Researcher: The target is a DUF1659 domain-containing protein from Dialister: MAVKKEAYDVKVQIRFENGTNSYGKTAVKTMSLGQIKLGATDQELLDAGTALAGLSSMPLAGIRRIDTGDLVEG

The starting nanobody, numbered sequentially along the chain, is: EVQLQASGGGLVQAGGSLRLSCAASGRTDDSYVTAWFRQAPGKEREFVTAIFPSIGLISYTDSVKGRFTISRDNAKNTVYLEMNSLKPEDTAVYYCATARASLVKRVLDPAQFDYWGQGTQVTVSS

Computed backbone of the complex, before any changes:
Amino acid sequence: MAVKKEAYDVKVQIRFENGTNSYGKTAVKTMSLGQIKLGATDQELLDAGTALAGLSSMPLAGIRRIDTGDLVEG
Amino acid sequence: EVQLQASGGGLVQAGGSLRLSCAASGRTDDSYVTAWFRQAPGKEREFVTAIFPSIGLISYTDSVKGRFTISRDNAKNTVYLEMNSLKPEDTAVYYCATARASLVKRVLDPAQFDYWGQGTQVTVSS
């Protein structure tokens, strides 16, 4: 039996460095982008996220993809 | 080669609404990002909004969030900007622009967009 993830949501976070938090680590601020098409590729998301990162003057920490899905047997 | 035709500008009272259109001729597909920029008198051209159709992603500059909506009609190869609750500060010439998304590293930078429509004037009176 093969187990697979049936995705139903994709989100992208543009992560920015935002100083130091109360634990002494780099604080991060995120710009969350929802309603991403399920078929979006990692390259498409990286390109778009990078293009949008310039809306902020804060240093870019990274682009994160979040997939949400159900585990099922196929 | 891509040609863009921007239209829909006009004179409107504060609080009013307008819909701008950016019709593309030539071959564009979902790999193209389309953005609206605006330029008020004496100011530099500034980013307003962009749509990345291949992934369904849309972004707005803070000053227009909640008031402006960008959308795309793939059948007509046309991008729309619905502008509601218009303010005198929105007065500007509005430009649409497009480029392949993989080639745009910063949407704020007009120089990264390859194809531009002619401007359409939006004037919001108080």

Modeller: All structures and outcomes here are model-based predictions, and none has been tested in an experiment.

Researcher: What does V104M do in the nanobody's CDR3?

Modeller: It is predicted to leave binding about the same. Valine only grazes D47 and A51 on the target's helix, while the longer methionine rests against A51. That small nonpolar contact seems to add little, so V104 stays.

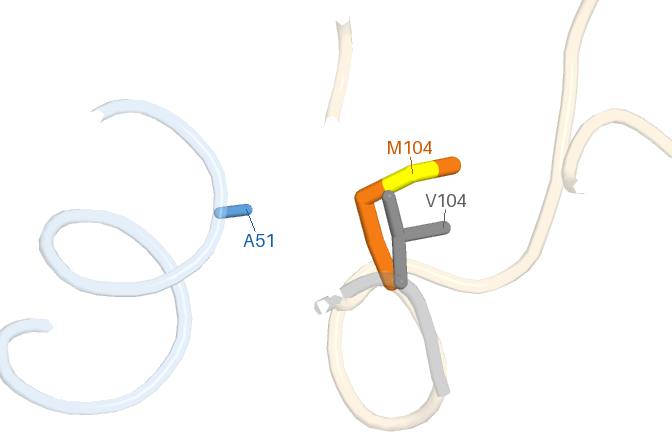
Close-up of V104M near target A51, with the old side chain gray, the new one orange and target residues blue. The close-ups each come from a single predicted structure, whose polar contacts are dashed; the discussion ignores those that don't recur across predictions.

Researcher: What about L57I+V107N, in CDR2 and CDR3?

Modeller: Predicted binding hardly moves. Isoleucine keeps leucine's contacts with target L33 and I36 but loses target L52. V107 has a backbone hydrogen bond to target A51 and lies against A51, L52 and L55; asparagine trades all that for target G54. The neighboring binder L108 shifts from G54 to A51. The contacts don't explain why these losses cost so little, and neither substitution is kept.

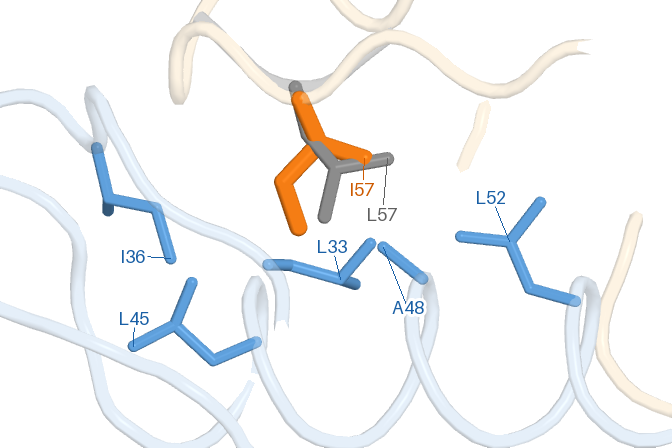
L57I with target L33, I36, L45, A48 and L52.

Researcher: And A101R in CDR3?

Modeller: No real change in binding is predicted. Alanine only skims target D47, whereas arginine reaches target E44 and D47 and forms a salt bridge with D47. The charges match, but an exposed ion pair may barely repay the cost of displacing water. The parent sequence keeps alanine.

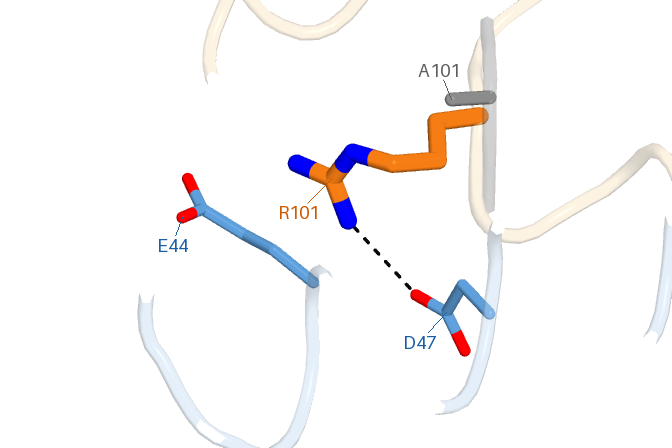
A101R beside target E44 and D47.

Researcher: How does K105R compare, in the same loop?

Modeller: It is expected to bind much like the parent sequence. Lysine brushes target T50 and A51, and arginine extends that faint contact to D47. The charge is conserved and neither side chain engages firmly, so the tie is plausible. K105 remains.

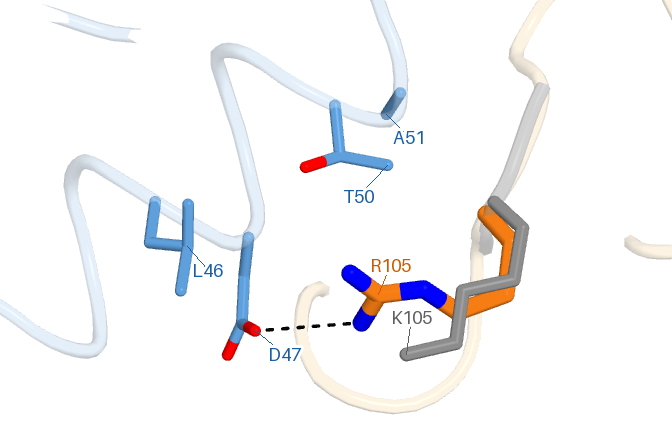
K105R near target L46, D47, T50 and A51.

Researcher: What happens with V104Y?

Modeller: This substitution is predicted to weaken binding and is dropped. Valine sits lightly by target D47 and A51, but the tyrosine mutant cannot be placed reliably. Since flexible methionine is tolerated here, a rigid ring may be too awkward to fit beside the helix.

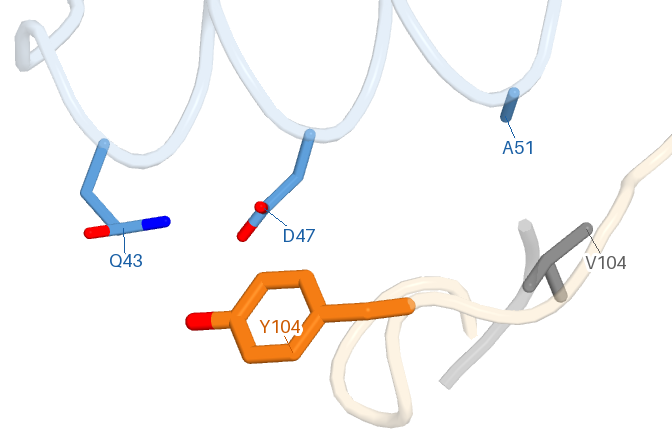
V104Y with target Q43, D47 and A51.

Researcher: Does S54F in CDR2 make a difference?

Modeller: Predicted binding is essentially unchanged. Serine lies at the fringe of target K37 and E44, and phenylalanine settles against E44. Meanwhile, binder I55 swaps its contact with E44 for target A48. Packing seems to be redistributed with no net benefit, and serine stays.

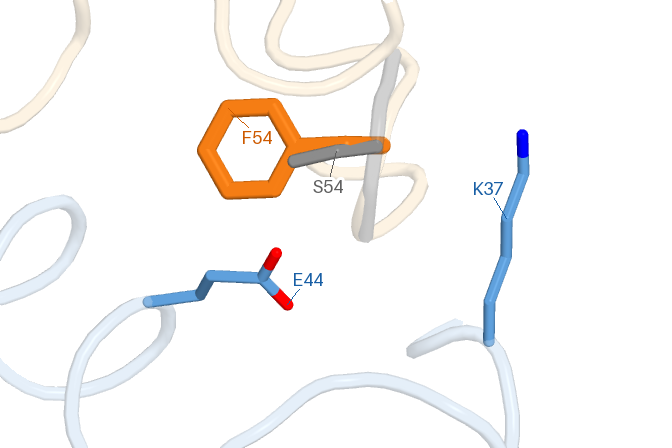
S54F beside target K37 and E44.

Researcher: And I55L+S59D, both in CDR2?

Modeller: Together they are predicted to weaken binding. In the parent sequence, I55 makes a backbone hydrogen bond with target K37 and nestles against A40, E44 and L45, while binder S59 touches target L52. The mutant has no dependable pose. Leucine's different branching could fit poorly, or aspartate could put a charge against a hydrophobic surface. The effects can't be separated, and both are discarded.

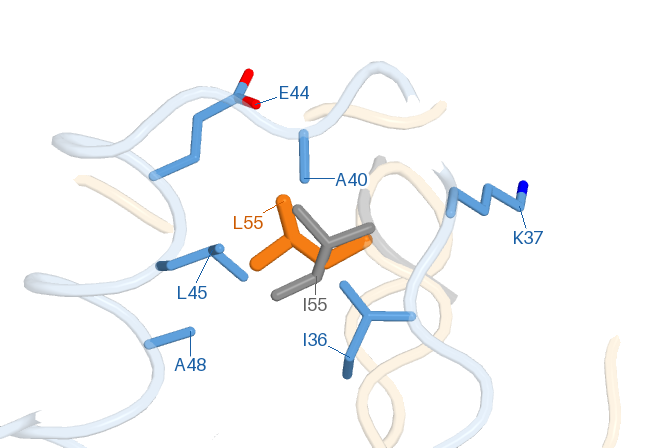
I55L among target I36, K37, A40, E44, L45 and A48.

Researcher: What does S59T do?

Modeller: It comes out level in predicted binding. Threonine contacts target L52 just as serine does. Both are small and uncharged, and the extra methyl group appears to be tolerated without helping. S59 is retained.

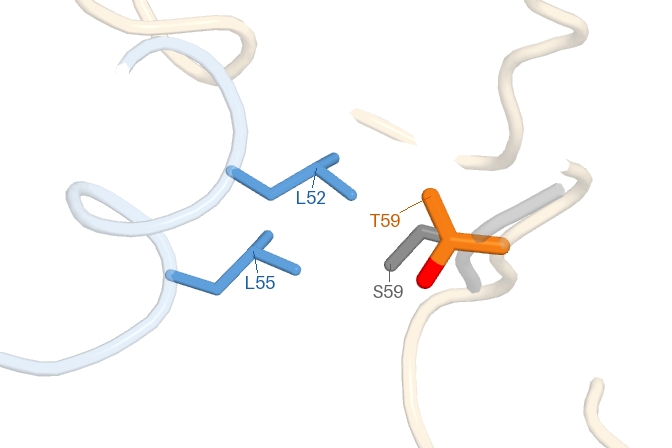
S59T near target L52 and L55.

Researcher: How about F52H+L57F in CDR2?

Modeller: The pair is predicted to weaken binding and is not adopted. Binder F52 covers target A48, A51 and L52, and binder L57 meets target L33, I36 and L52. With both replaced, the complex becomes uncertain. Histidine is more polar than this patch would seem to suit, and phenylalanine may crowd position 57, but either could be responsible.

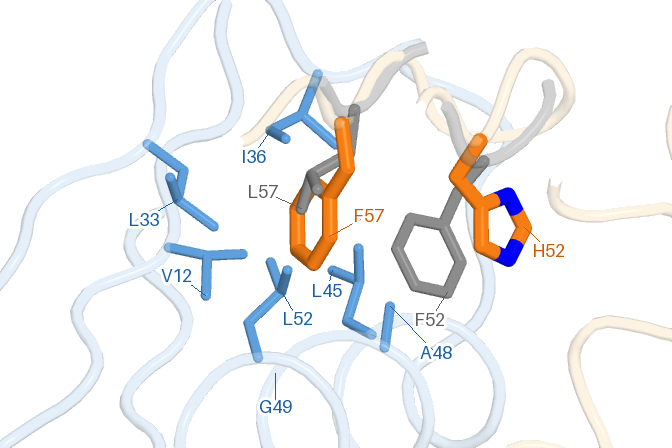
L57F and F52H with target V12, L33, I36, L45, A48, G49 and L52.

Researcher: What is the effect of L108V in CDR3?

Modeller: There is no appreciable effect on predicted binding. Valine keeps leucine's contacts with target G54 and L55, although binder V107 loses touch with L55. Leucine's full length seems unnecessary here, but the parent sequence stays as it is.

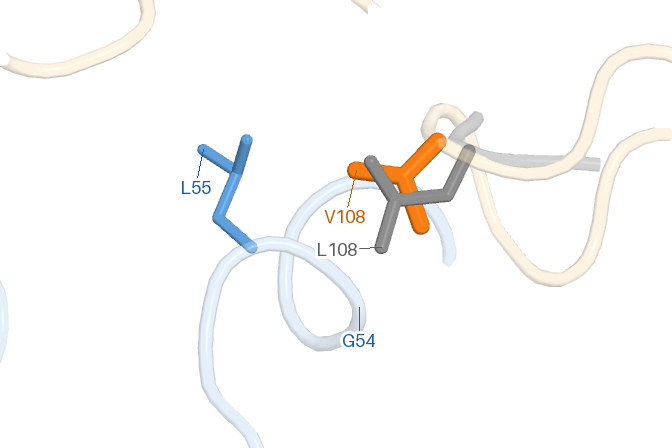
L108V beside target G54 and L55.

Researcher: And R106D, also in CDR3?

Modeller: That is predicted to strengthen binding, and the mutant becomes the parent sequence. Arginine grazes target A51, and aspartate grazes A51 and G54. No salt bridge appears, so the contacts don't explain the gain. A short polar side chain might help the loop settle against the helix.

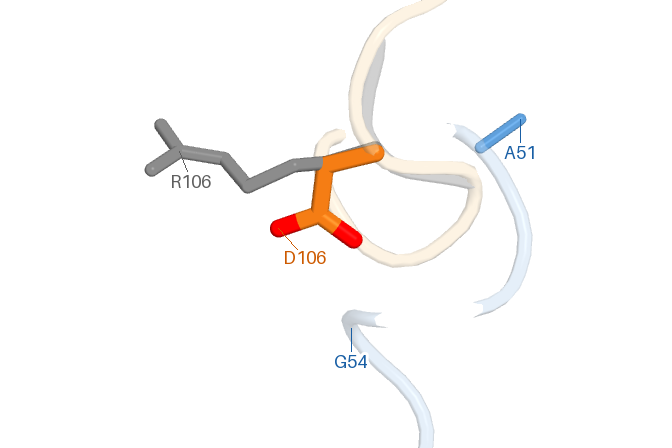
R106D near target A51 and G54.

Researcher: What does I55E do on that background?

Modeller: It is predicted to weaken binding, so isoleucine stays. Isoleucine's backbone bonds to target K37 while its side chain sits against A40, E44 and L45; the glutamate mutant finds no convincing placement. A likely reason is that a negative charge enters a partly nonpolar site, next to the target's own E44.

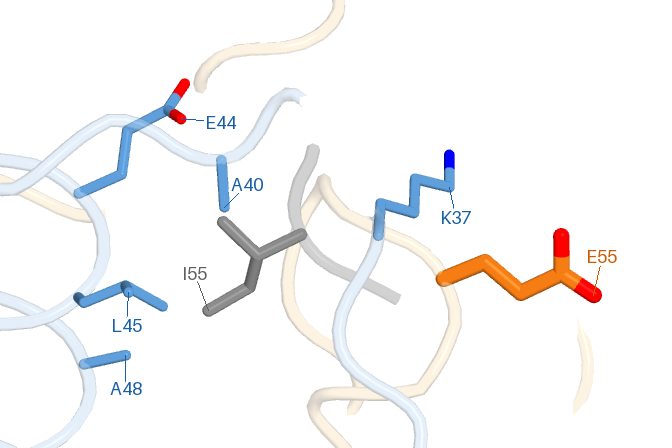
I55E laid onto the parent's pose, with target K37, A40, E44, L45 and A48.

Researcher: And D106F?

Modeller: Phenylalanine here is predicted to weaken binding. Aspartate makes only light contact with target A51 and G54, yet replacing it leaves the binding pose unresolved. Flexible arginine is accommodated and small aspartate does better, which suggests that a stiff hydrophobic ring suits this spot poorly. D106 is kept.

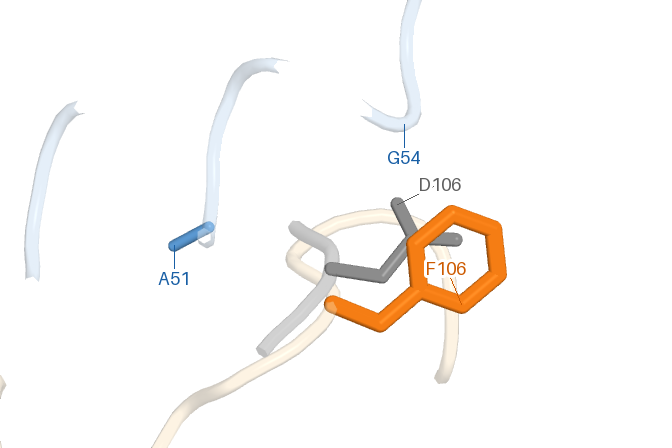
D106F with target A51 and G54.

Researcher: What comes of S102Y+V107P in CDR3?

Modeller: This mutant is predicted to weaken binding sharply and is set aside. S102 only brushes target D47, while V107 hydrogen-bonds to A51 through its backbone and contacts A51, L52 and L55. No trustworthy pose emerges for the mutant. Proline lacks a backbone NH and restricts the loop's shape. That restriction may matter more than the bond, since the V107N mutant loses the bond and holds level. The bulky tyrosine could also be to blame.

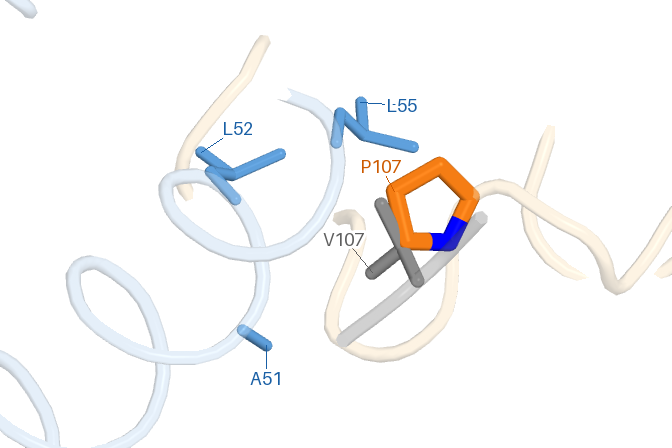
V107P beside target A51, L52 and L55.

Researcher: How does G56S fare in CDR2?

Modeller: Binding is predicted to stay about where it is. Glycine lies loosely by Q35 and K37 in the target's loop, and serine makes firmer contact with K37. There seems to be room for a small side chain but little reward, so glycine remains.

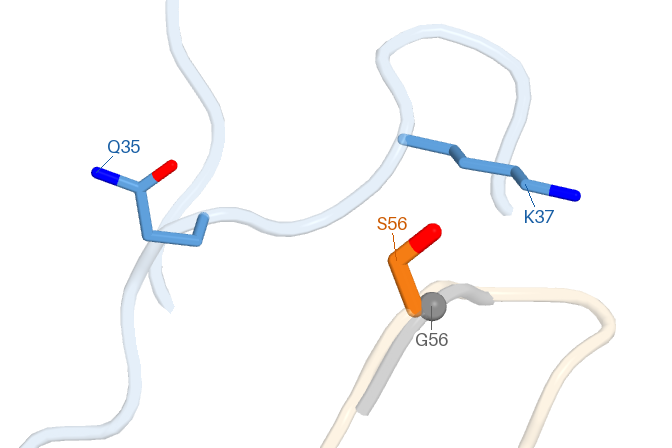
G56S near target Q35 and K37.

Researcher: What about I55V+L57I?

Modeller: The combination is predicted to strengthen binding, and both substitutions join R106D in the parent sequence. V55 preserves the backbone hydrogen bond to target K37 and the packing against A40, E44 and L45. I57 holds target L33 and I36 but gives up target L52. Nothing new forms, so the contacts leave the gain unexplained. Both new residues are beta-branched and might suit an extended backbone alongside the target's loop. Neither appears alone in any mutant, so the credit goes to the pair.

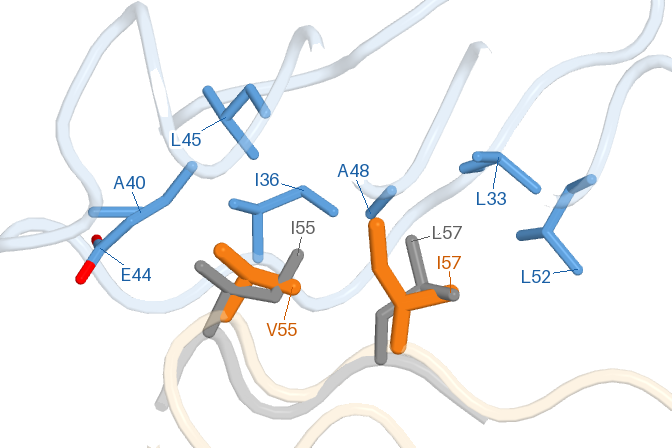
I55V and L57I with target L33, I36, A40, E44, L45, A48 and L52.

Researcher: And D30Y+I57T, in CDR1 and CDR2?

Modeller: They are predicted to weaken binding and are not carried forward. D30 grazes target K37, while tyrosine has no stable contact with the target. Threonine exchanges isoleucine's packing on target L33 and I36 for hydrogen bonds involving the backbone at G34 and Q35.

CDR2 also appears to slip. Binder P53 and V55 lose their bonds to target K37, and V55 leaves A40. Binder S54 takes over both partners and adds a hydrogen bond to target E44. The new polar contacts may not repay the lost hydrophobic ones, though D30Y could contribute too.

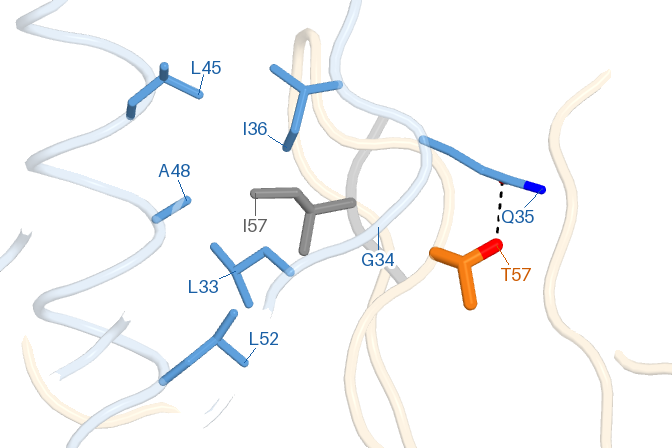
I57T among target L33, G34, Q35, I36, L45, A48 and L52.

Researcher: What does L108G do?

Modeller: It is predicted to strengthen binding and is kept. Leucine lies against target G54 and L55, whereas glycine only skims L55, and binder D106 now rests on G54. Shortening to valine makes no difference in the earlier background, so removing the side chain entirely, or freeing the backbone, may be what lets CDR3 sit better.

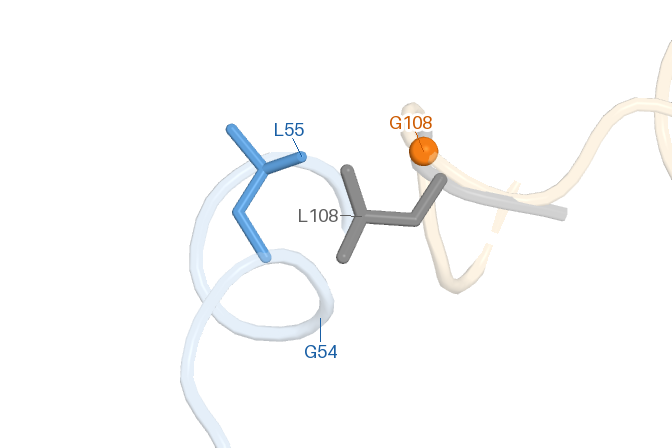
L108G beside target G54 and L55.

Researcher: Which design is best overall?

Modeller: It carries I55V+L57I+R106D+L108G. Together these are predicted to strengthen binding greatly over the starting nanobody, although the modelled interface is only moderately confident.

Its sequence is: EVQLQASGGGLVQAGGSLRLSCAASGRTDDSYVTAWFRQAPGKEREFVTAIFPSVGIISYTDSVKGRFTISRDNAKNTVYLEMNSLKPEDTAVYYCATARASLVKDVGDPAQFDYWGQGTQVTVSS

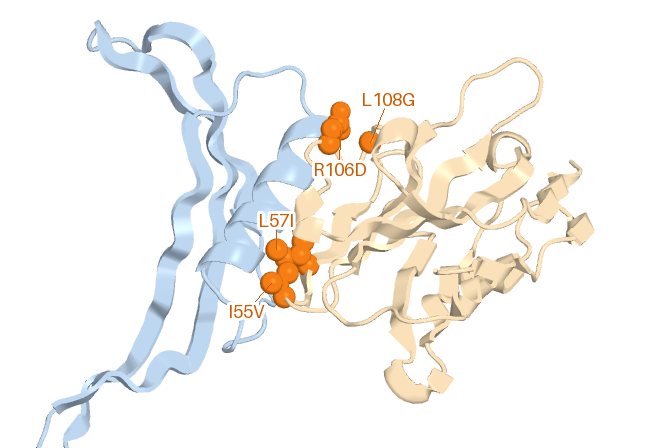
The whole final complex, with the target pale blue, the binder pale orange and side chains that differ from the start as orange spheres.

Researcher: What does this target want from a binder?

Modeller: The predictions favor nonpolar cover for its helix and backbone hydrogen bonds to the nearby loop. Binder F52 covers target A48, A51 and L52, and framework F47 meets target L55. Binder V107 contacts A51, L52 and L55 and bonds to A51's backbone, though a mutant with asparagine there is tolerated. Small, uncharged serine or threonine at binder position 59 suits target L52.

At the loop, binder P53 and V55 hydrogen-bond to target K37. Compact, branched hydrophobic residues are favored as a pair at binder positions 55 and 57, with valine against target A40, E44 and L45, and isoleucine against L33 and I36. Near target G54, the predictions prefer aspartate at 106 and glycine at 108.

They argue against glutamate at binder position 55 and aromatic rings at 104 or 106. Proline at 107, aspartate at 59, leucine at 55, histidine at 52, phenylalanine or threonine at 57, and tyrosine at 30 or 102 are suspect, but each appears only in a double mutant. Extra contacts at the edge, even a salt bridge to target D47, bring no predicted gain.